# Swap by swap: a minibinder for a DinB-like protein

The target was a DinB-like domain-containing protein from Thermosporothrix.

Target sequence: MDSRNILYPTIKRNTGVILQQTDTLKNEDSFLQPPVRGNCMNWILGHILCFRERMLFILGNTQLALPETTRTLYTRDSEPITRYDPQLPTLEQLLSELKRAQALLKESLQAATPELLTQEVNGDTVLSLLHQMVWHETYHVGQLELLRQLAGTNDKVI

Starting binder sequence: SKPFDELDDVELDQILAEIAINQLFKGGLTEEEKEELEEVAEESKRTKPYSEIQRLIRRLQRLIRARQ

In silico complex, binder last:
């Protein structure tokens, strides 16, 4: 069974949706806060990016090389992001890095060995963990549509 | 074992480090690098910040990639 073949197409589709949902937006738009409990677009994109680096890390690829400070900005328990800060990546930077991460994941998933993918971890396999991380990314990509509307675009891009 | 959605960032990163360490031991390291990795990995279970073990793992991954 070669179920790794589903991982990259999903990542590629998610990048496409990210680009559609962010099209025409400025960096300032990525900090808009939902009127309910939730994270801004900047956090969502940074969080996805950090998880892409985690996927690359277990695939043995170090080329994304995010700063350690970036990794702390976007954890599940990180401080709320409510406005631009020079320490934060901009929307343009996040999109550039997400595209770069996609290209690296294509290469790394193609190179992954059956030995790695069948390695047992946390009661399942490395392959299963990668599927769960891609599911997690997709969950967050789904949040982008509502966040886009905060910028007043009032459009349907998907 | 713990469901993925119940892992915190520390627990997840520990699992990822275990995967990477296992892969490093399967090929490409010198005996000295294996000893260094074993020492740092053992110490990190007790006291060291996750960032120190990650830095070592990333360095060794780069060295192995460069040797291939």
């Amino acid at each position: 069974m070669d179920s790794r073949n589903i991982l990259y197409p999903t990542i590629k589709r998610n990048t496409g949706v990210i680009l559609q949902q962010t099209d025409t937006l400025k960096n300032e738009d990525s900090f808009l806060q939902p009127p309910v409990r939730g994270n801004c677009m900047n956090w969502i994109l940074g969080h996805i990016l950090c998880f892409r680096e985690r996927m690359l890390f277990i695939l043995g690829n170090t080329q994304l090389a995010l700063p350690e400070t970036t990794r702390t900005l976007y954890t599940r328990d990180s401080e709320p992001i409510t406005r631009y800060d020079p320490q934060l990546p901009t929307l343009e930077q996040l999109l550039s890095e997400l595209k770069r991460a996609q290209a690296l994941l294509k290469e790394s998933l193609q190179a992954a060995t059956p030995e790695l993918l069948t390695q047992e971890v946390n009661g399942d396999t490395v392959l299963s963990l990668l599927h769960q991380m891609v599911w997690h990314e997709t969950y967050h990509v789904g949040q982008l549509e509502l966040l886009r509307q905060l910028a007043g675009t009032n459009d349907k891009v998907i | 074992s713990k469901p993925f959605d119940e892992l915190d960032d520390v627990e997840l990163d520990q699992i990822l480090a275990e995967i990477a360490i296992n892969q490093l031991f399967k090929g490409g390291l010198t005996e000295e690098e294996k000893e260094e990795l074993e020492e740092v990995a053992e110490e990190s279970k007790r006291t060291k910040p996750y960032s120190e073990i990650q830095r070592l793992i990333r360095r060794l991954q780069r060295l192995i990639r460069a040797r291939q």

Every structure and outcome described here came from a model's prediction, and none was measured in an experiment.

## 1. I15L, Q61R, R65E

The binder swaps I15L, Q61R and R65E: a probable improvement on the starting design in predicted binding. In helix 1, L15 lay against target V121 and N122, as isoleucine had. In helix 3, R61 kept glutamine's hydrogen bond to the target F57 backbone and its packing against G60 and T62. E65 gave up a hydrogen bond to the target G60 backbone, and binder R62 left target T62.

These contacts did not explain the gain. All three swaps were carried forward, and this candidate became the reference, the best design so far and the basis for further swaps.

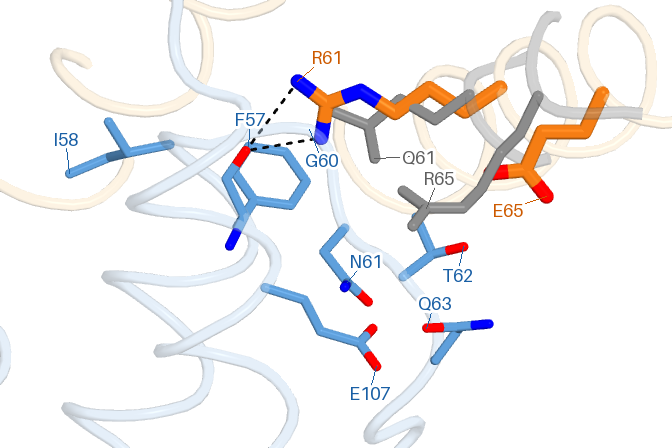
Q61R and R65E, with old side chains in gray, new ones in orange, and target residues including F57, G60 and T62 in blue. The close-ups each come from a single predicted structure, whose polar contacts are dashed; the text counts only contacts that most of the models share.

## 2. F4Y, L16H, R61T

The binder carrying F4Y, L16H and R61T was predicted to bind far less well than the reference. In the N-terminal loop, Y4 stayed against target L129, Q132 and M133 but lost F51 and H136. H16 kept leucine's neighbors, target R54, F57 and I58, while the short T61 lost steady contact altogether. Polar groups cost energy to bury among greasy side chains, so tyrosine and histidine may have compounded the loss at position 61.

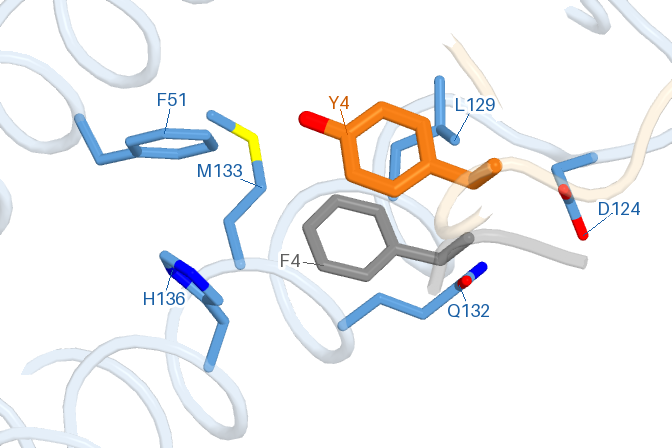
F4Y among target F51, L129, Q132, M133 and H136.

## 3. F4V, L15A, K26E

Calculations indicated that F4V, L15A and K26E strongly disfavored complex formation. The candidate could not be placed reliably, leaving only the old contacts as clues. Smaller side chains at positions 4 and 15 would offer less surface to the target patches around M133 and V121, respectively. K26 had formed a salt bridge with target E115, which a glutamate would probably repel.

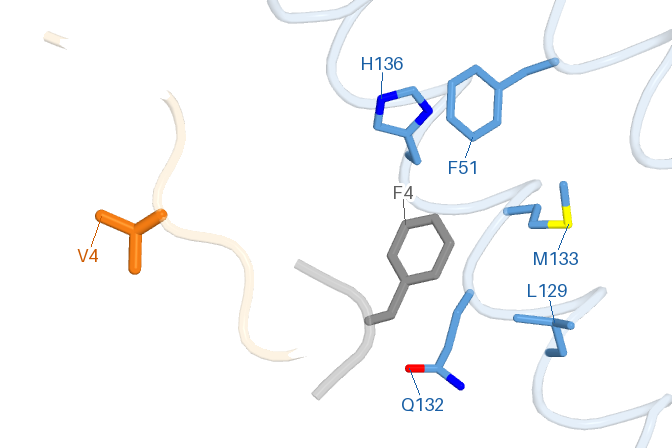
F4V laid onto the reference pose, beside target F51, L129, M133 and H136.

## 4. L12M, E18L, I57W

L12M, E18L and I57W: likely a far poorer binder than the reference, by prediction. No trustworthy bound arrangement emerged. In the reference, L12 had nestled against target F51 and R54, I57 had rested on target F57, and E18 had only grazed target Q119. A bulky tryptophan may have crowded the target's aromatic ring, though its effect could not be separated from the others.

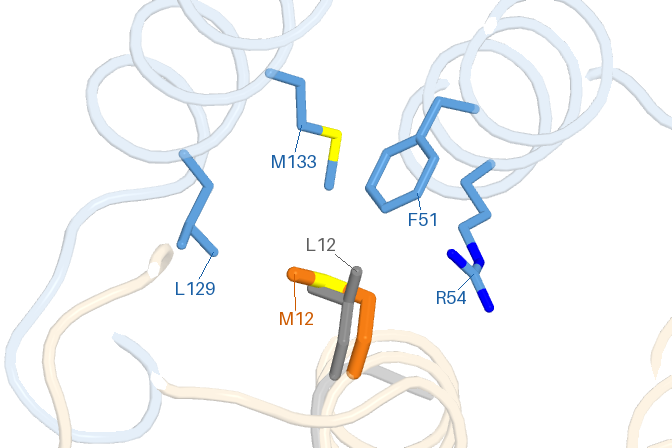
L12M with target F51, R54, L129 and M133.

## 5. L15I, Q54A, R55A

The L15I, Q54A and R55A form was predicted to grip the target less tightly. I15 still met target V121 and N122, and A54 still met target F57. However, A55 lost arginine's salt bridge to target E68, and binder R58 slipped off target F57. A looser hold by helix 3 was a plausible cause, although position 15 had also reverted to its starting residue.

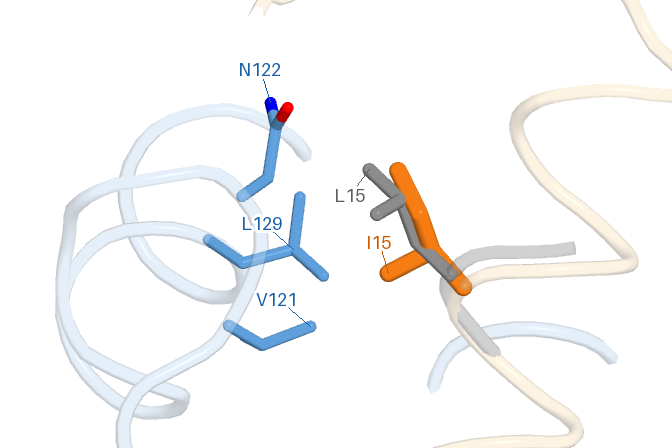
L15I beside target V121, N122 and L129.

## 6. Q23V, I57V, R58Y

Q23V, I57V and R58Y were expected to lower affinity sharply. The binder's position was too uncertain to give new contacts. Previously, Q23 had hydrogen-bonded to target Q119, I57 had leaned on target F57, and R58 had paired with target E53. Valine's side chain cannot hydrogen-bond and is smaller than isoleucine's, while tyrosine has no positive charge, so each swap could have contributed.

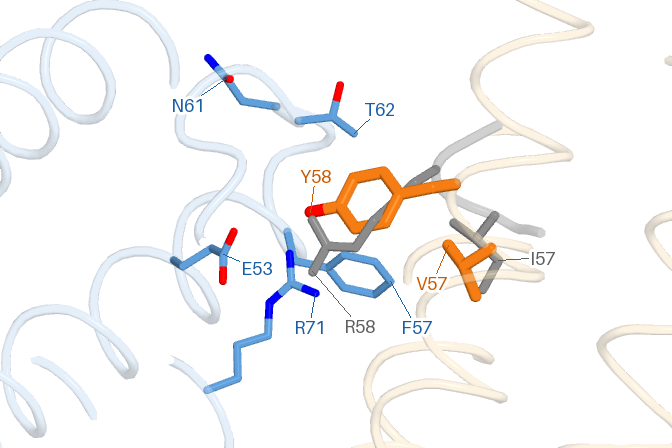
R58Y and I57V laid onto the reference pose, near target E53, F57, T62 and R71.

## 7. S1A, I21V, R61Q

S1A, I21V and R61Q: a probable large impairment in computed binding. Residue 1 moved from target N122 to G123, and position 21 stayed out of contact. Q61 hydrogen-bonded to the target G60 backbone but lacked arginine's hold on F57 and T62. Binder A20 and R58 also left target F57, and new contacts from binder F4 and Y50 apparently did not compensate. The starting design's Q61 had engaged that region more fully, a reminder that a residue's contacts depend on its surroundings.

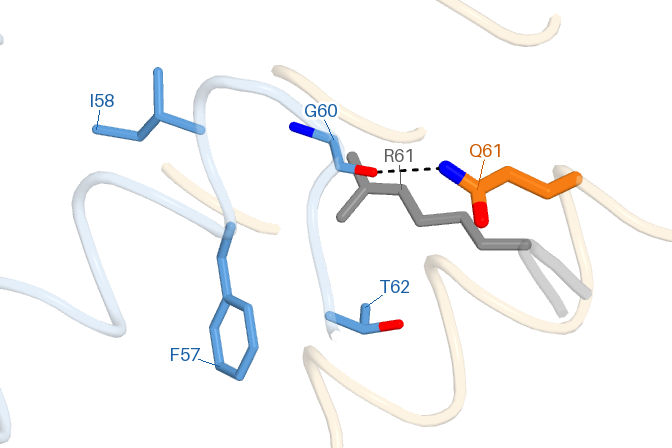
R61Q with target F57, I58, G60 and T62.

## 8. L12R, L15V, Q54F

Carrying L12R, L15V and Q54F, the binder fell far short of the reference in predicted binding. The model offered no dependable placement. Arginine at position 12 would bring a charge to where leucine had covered target F51 and the already positive R54, making it a reasonable suspect. The smaller V15 near target V121, or the larger F54 near target F57, could also have mattered.

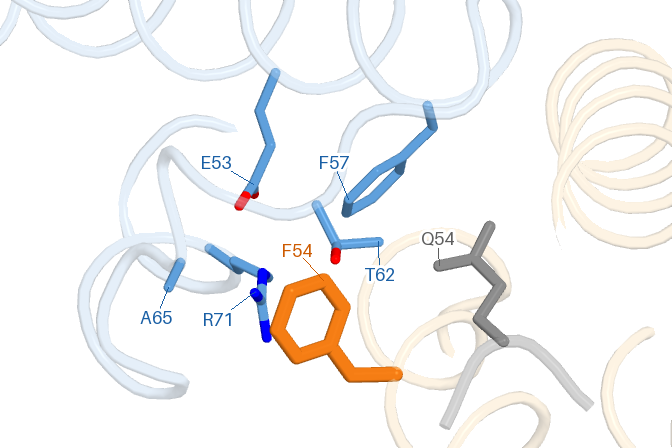
Q54F near target E53, F57, T62 and R71.

## 9. K2E, N22K, R55I

According to the calculations, K2E, N22K and R55I made complex formation much less favorable. E2 lost a backbone hydrogen bond to target N122, K22 only brushed target Q119 where asparagine had packed, and I55 could not pair with target E68. The binder shifted, gaining contacts around target F57 and G60 while its F4 left target L129 and its S1 and L15 left target N122. The original polar residues may have helped align the hydrophobic ones.

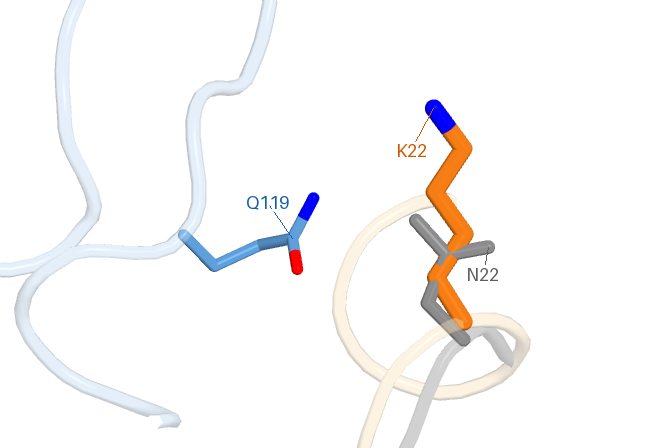
N22K beside target Q119.

## 10. F4Y, D13E, A20E

F4Y, D13E and A20E: predicted to make a much poorer binder than the reference. The bound structure remained unresolved. In the reference, D13 had formed a salt bridge with target R54, and the small A20 had sat against target F57. Glutamate would keep the charge at position 13 but alter its reach, and at position 20 it would add bulk and charge beside a hydrophobic ring. F4Y again accompanied a large loss, but was never tested alone.

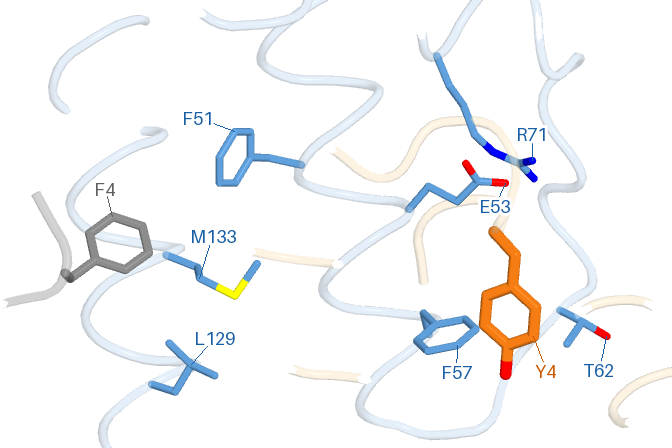
F4Y laid onto the reference pose, with target residues including F51, L129 and M133.

## 11. F25R, E35A, E36D

The F25R, E35A and E36D form was predicted to grip the target far more tightly. Neither position 25 in helix 1 nor positions 35 and 36 in helix 2 made steady target contact, before or after. Elsewhere, binder L12 reached target M133 and binder Y50 reached target T75, while binder F4 left target F51. Binder R58 moved away from target F57 and the like-charged R71, forming a salt bridge with E68.

The benefit was presumably indirect, perhaps through helix packing or a less negative overall charge, and no single swap could be credited. This candidate became the reference, with all three swaps carried forward.

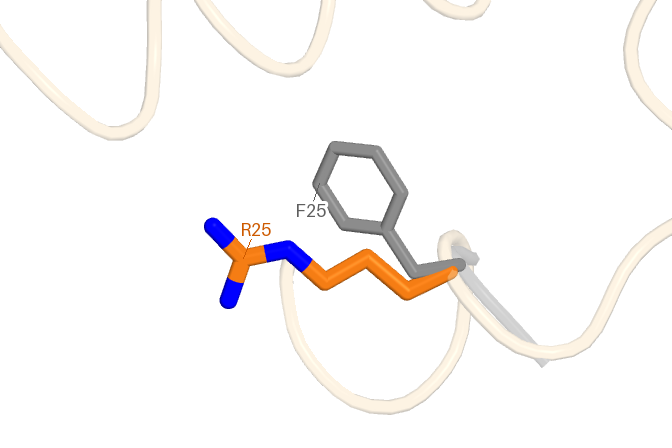
F25R, with no target residue near enough to be drawn.

## 12. E42R, K48S, P49D

E42R, K48S and P49D were expected to leave affinity about intact. Position 42 lay in helix 2 and the others in the following loop, and none engaged the target steadily in either form. Changing charges away from the interface was therefore no guarantee of a gain. The reference was retained.

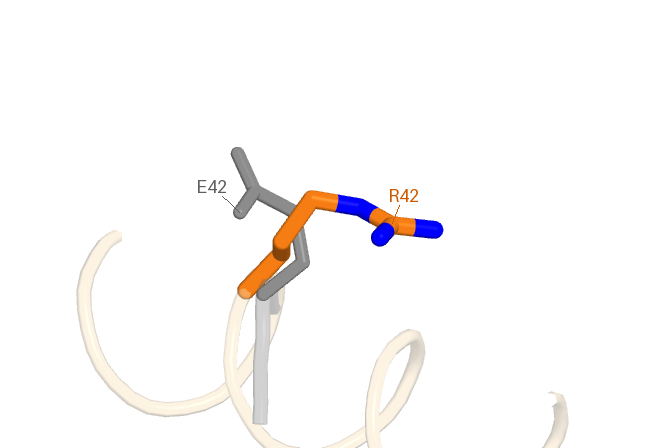
E42R, with no target residue within drawing range.

## 13. D9S, Q23W, I57L

D9S, Q23W and I57L: a probable impairment of modelled binding. At the start of helix 1, D9 had paired with target R54, touched T75 and hydrogen-bonded to the R76 backbone, whereas serine merely skimmed them. W23 lost glutamine's hydrogen bonds to target E115 and Q119. L57 stayed on target F57, although helix 3 lost other contacts, including a salt bridge that R61 made to target E53 in this reference. The missing polar anchors offered a likely explanation.

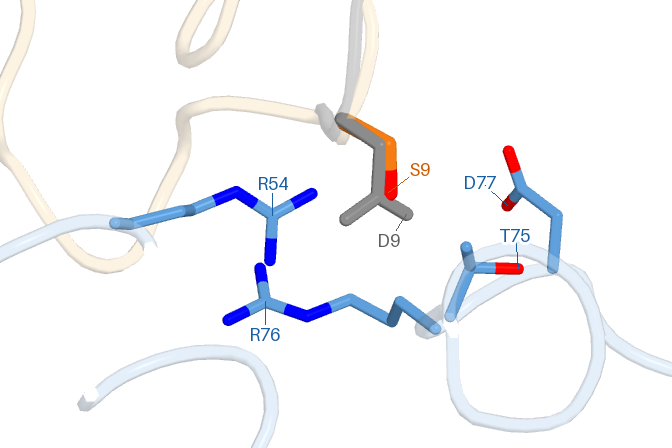
D9S beside target R54, T75, R76 and D77.

## 14. L7Y, L12E, R61N

The binder with L7Y, L12E and R61N was predicted to underperform the reference by a wide margin. No credible docking was found. L7 had held target R76 through a backbone hydrogen bond, which tyrosine could in principle preserve. The likelier problems were a charged E12 facing hydrophobic target F51 and M133, and a short, neutral N61 unable to form a salt bridge with target E53.

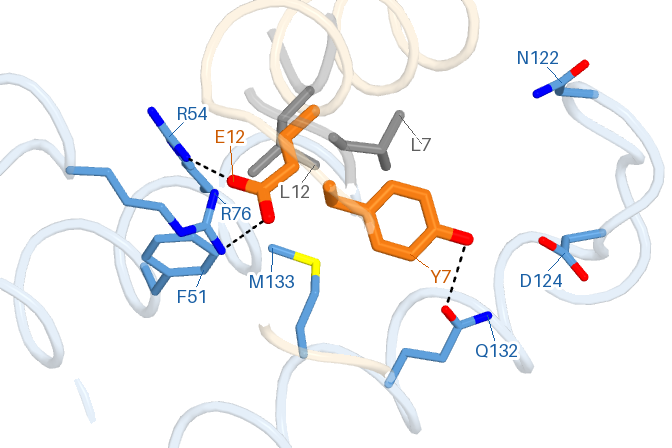
L12E and L7Y with target residues including F51, R54, R76 and M133.

## 15. F4M, I19L, R61K

Calculations indicated that F4M, I19L and R61K were roughly neutral toward complex formation. The flexible M4 kept phenylalanine's partners, adding target F51 and a backbone hydrogen bond to Q132. L19 stayed against target I58 and V126, trading V121 for Q119. K61 reproduced arginine's salt bridge with target E53 and its packing against F57 and T62.

Some neighboring contacts came and went, but preserving hydrophobicity and charge seemed sufficient here. The swaps were not carried forward.

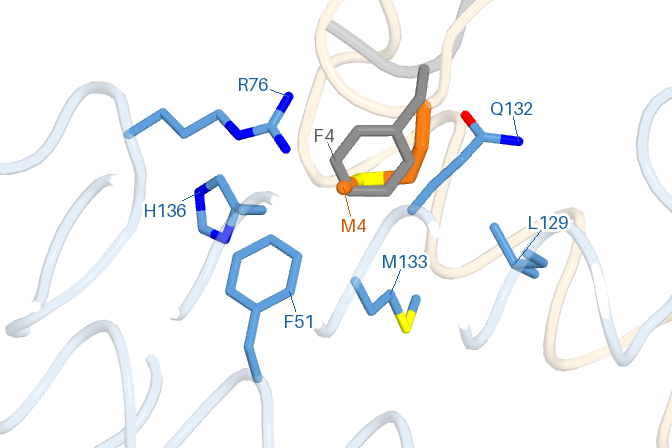
F4M among target F51, L129, Q132, M133 and H136.

## 16. D9N, R61Q, E65P

D9N, R61Q and E65P: likely a far weaker binder than the reference, in the model's estimate. N9 still touched target T75 but lost its links to R54 and the R76 backbone. Q61 remained against target F57 and T62 without the E53 salt bridge, and P65 lost glutamate's hydrogen bond to target T62. Neutral amides seemed poor substitutes for charged partners, and proline may also have distorted the end of helix 3.

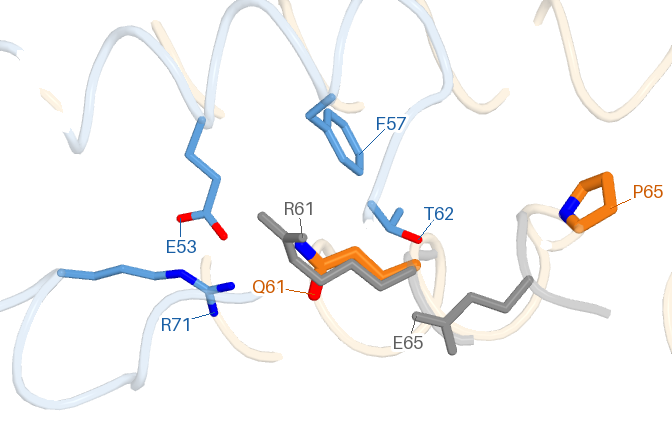
R61Q and E65P near target E53, F57, T62 and R71.

## 17. A17V, L60E, E65Y

The A17V, L60E and E65Y form was computed to grip the target much less tightly. Position 17 remained at the fringe of target F57. E60 abandoned leucine's contact with that ring, as might be expected of a charge that prefers water. Y65 lost the hydrogen bond to target T62 and only grazed G60. Binder R61 also lost its pairing with target E53, suggesting that this end of helix 3 had loosened.

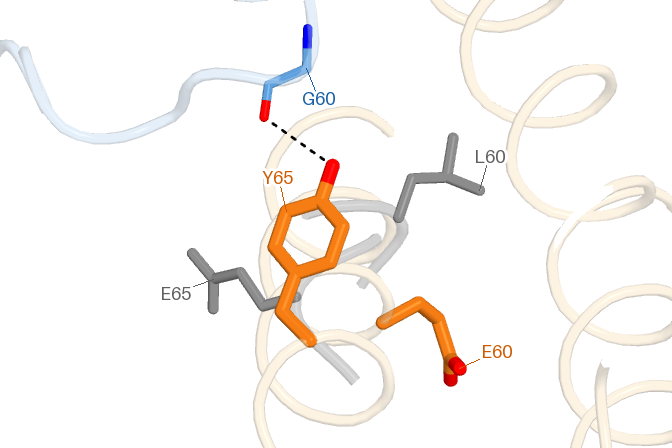
E65Y and L60E with target G60, the old binder laid onto the new pose.

## 18. Y50F, R58K, R61K

Y50F, R58K and R61K were expected to reduce affinity greatly. Residue 50 moved from target T75 onto E53, R54 and F57. The lysines did not keep the arginines' salt bridges to target E68 and E53, and binder D9 and L12 lost their hold on target R54. Since K61 had been tolerated in candidate 15, the trouble probably lay with F50, K58 or the combination, conservative though each swap looked.

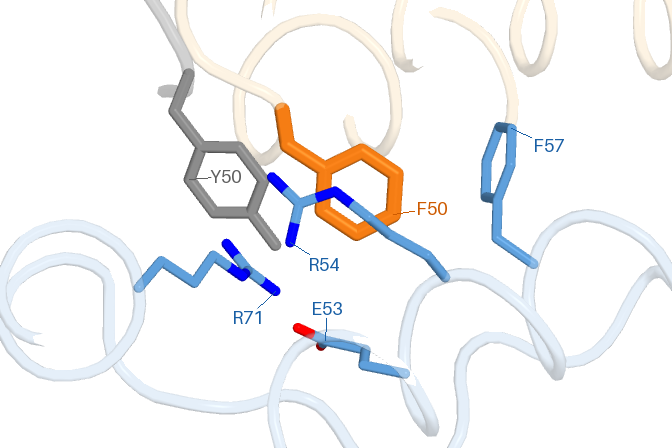
Y50F near target E53, R54, F57 and R71, the old binder laid onto the new pose.

## 19. L7V, Q23T, R58H

L7V, Q23T and R58H: a probable impairment in predicted binding. V7 kept the hydrogen bond to target R76, as suited an interaction made through the backbone. The shorter T23 lost glutamine's hydrogen bonds to target E115 and Q119, and the mostly neutral H58 lost the salt bridge to target E68. Binder L12 also left target M133. Reduced reach and charge plausibly explained the decline, and the reference stood.

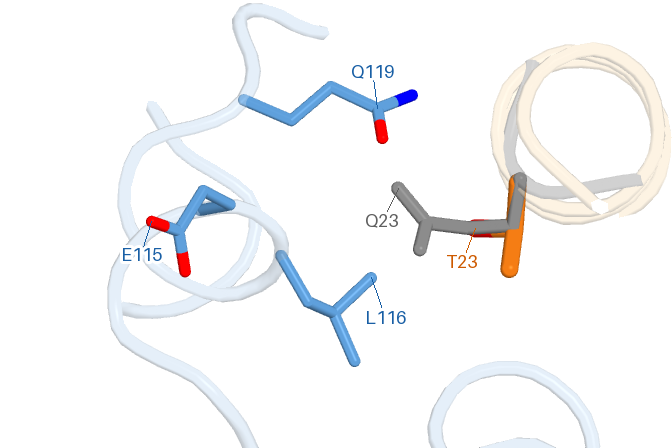
Q23T beside target E115, L116 and Q119.

## What the predictions favored

The best design was candidate 11, which combined I15L, F25R, E35A, E36D, Q61R and R65E. It was predicted to bind far better than the starting design, with a confidently modelled interface.

Final binder sequence: SKPFDELDDVELDQLLAEIAINQLRKGGLTEEEKADLEEVAEESKRTKPYSEIQRLIRRLRRLIEARQ

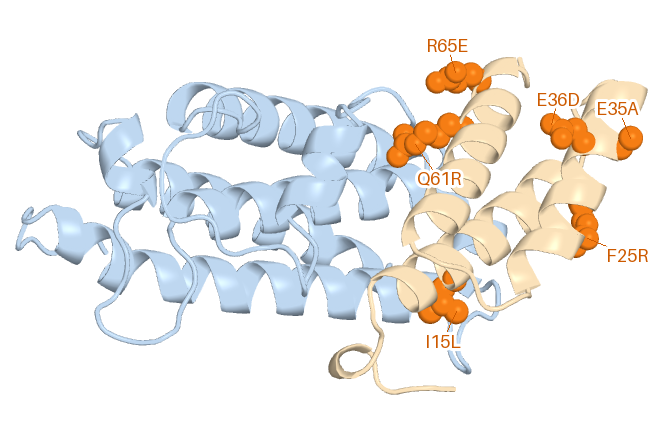
The whole final complex, with the target in pale blue, the binder in pale orange, and side chains that differ from the start as orange spheres.

Because swaps always came in groups, the preferences at individual positions remained inferences. The predictions favored a hydrophobic binder face, with phenylalanine or methionine at position 4 against target L129, Q132, M133 and H136. Binder L12, L15, L16 and I19 continued that face across target F51, I58, V121 and V126, while the small A20 and the aliphatic I57, L60 and I64 gathered around target F57.

Around this core, the predictions favored polar side chains with suitable charge and reach. Acidic binder residues 9 and 13 met target R54, and glutamine at 23 reached target E115 and Q119. Binder K26 paired with target E115, R58 with target E68, and arginine at 61 (or, in one setting, lysine) with target E53. Positions outside the interface also deserved attention, since swaps there gave the largest predicted gain.

The predictions argued against placing charges at binder positions 12, 20 or 60, shrinking the hydrophobic anchors or making them more polar, replacing Q23, and removing the charge at 9, 58 or 61.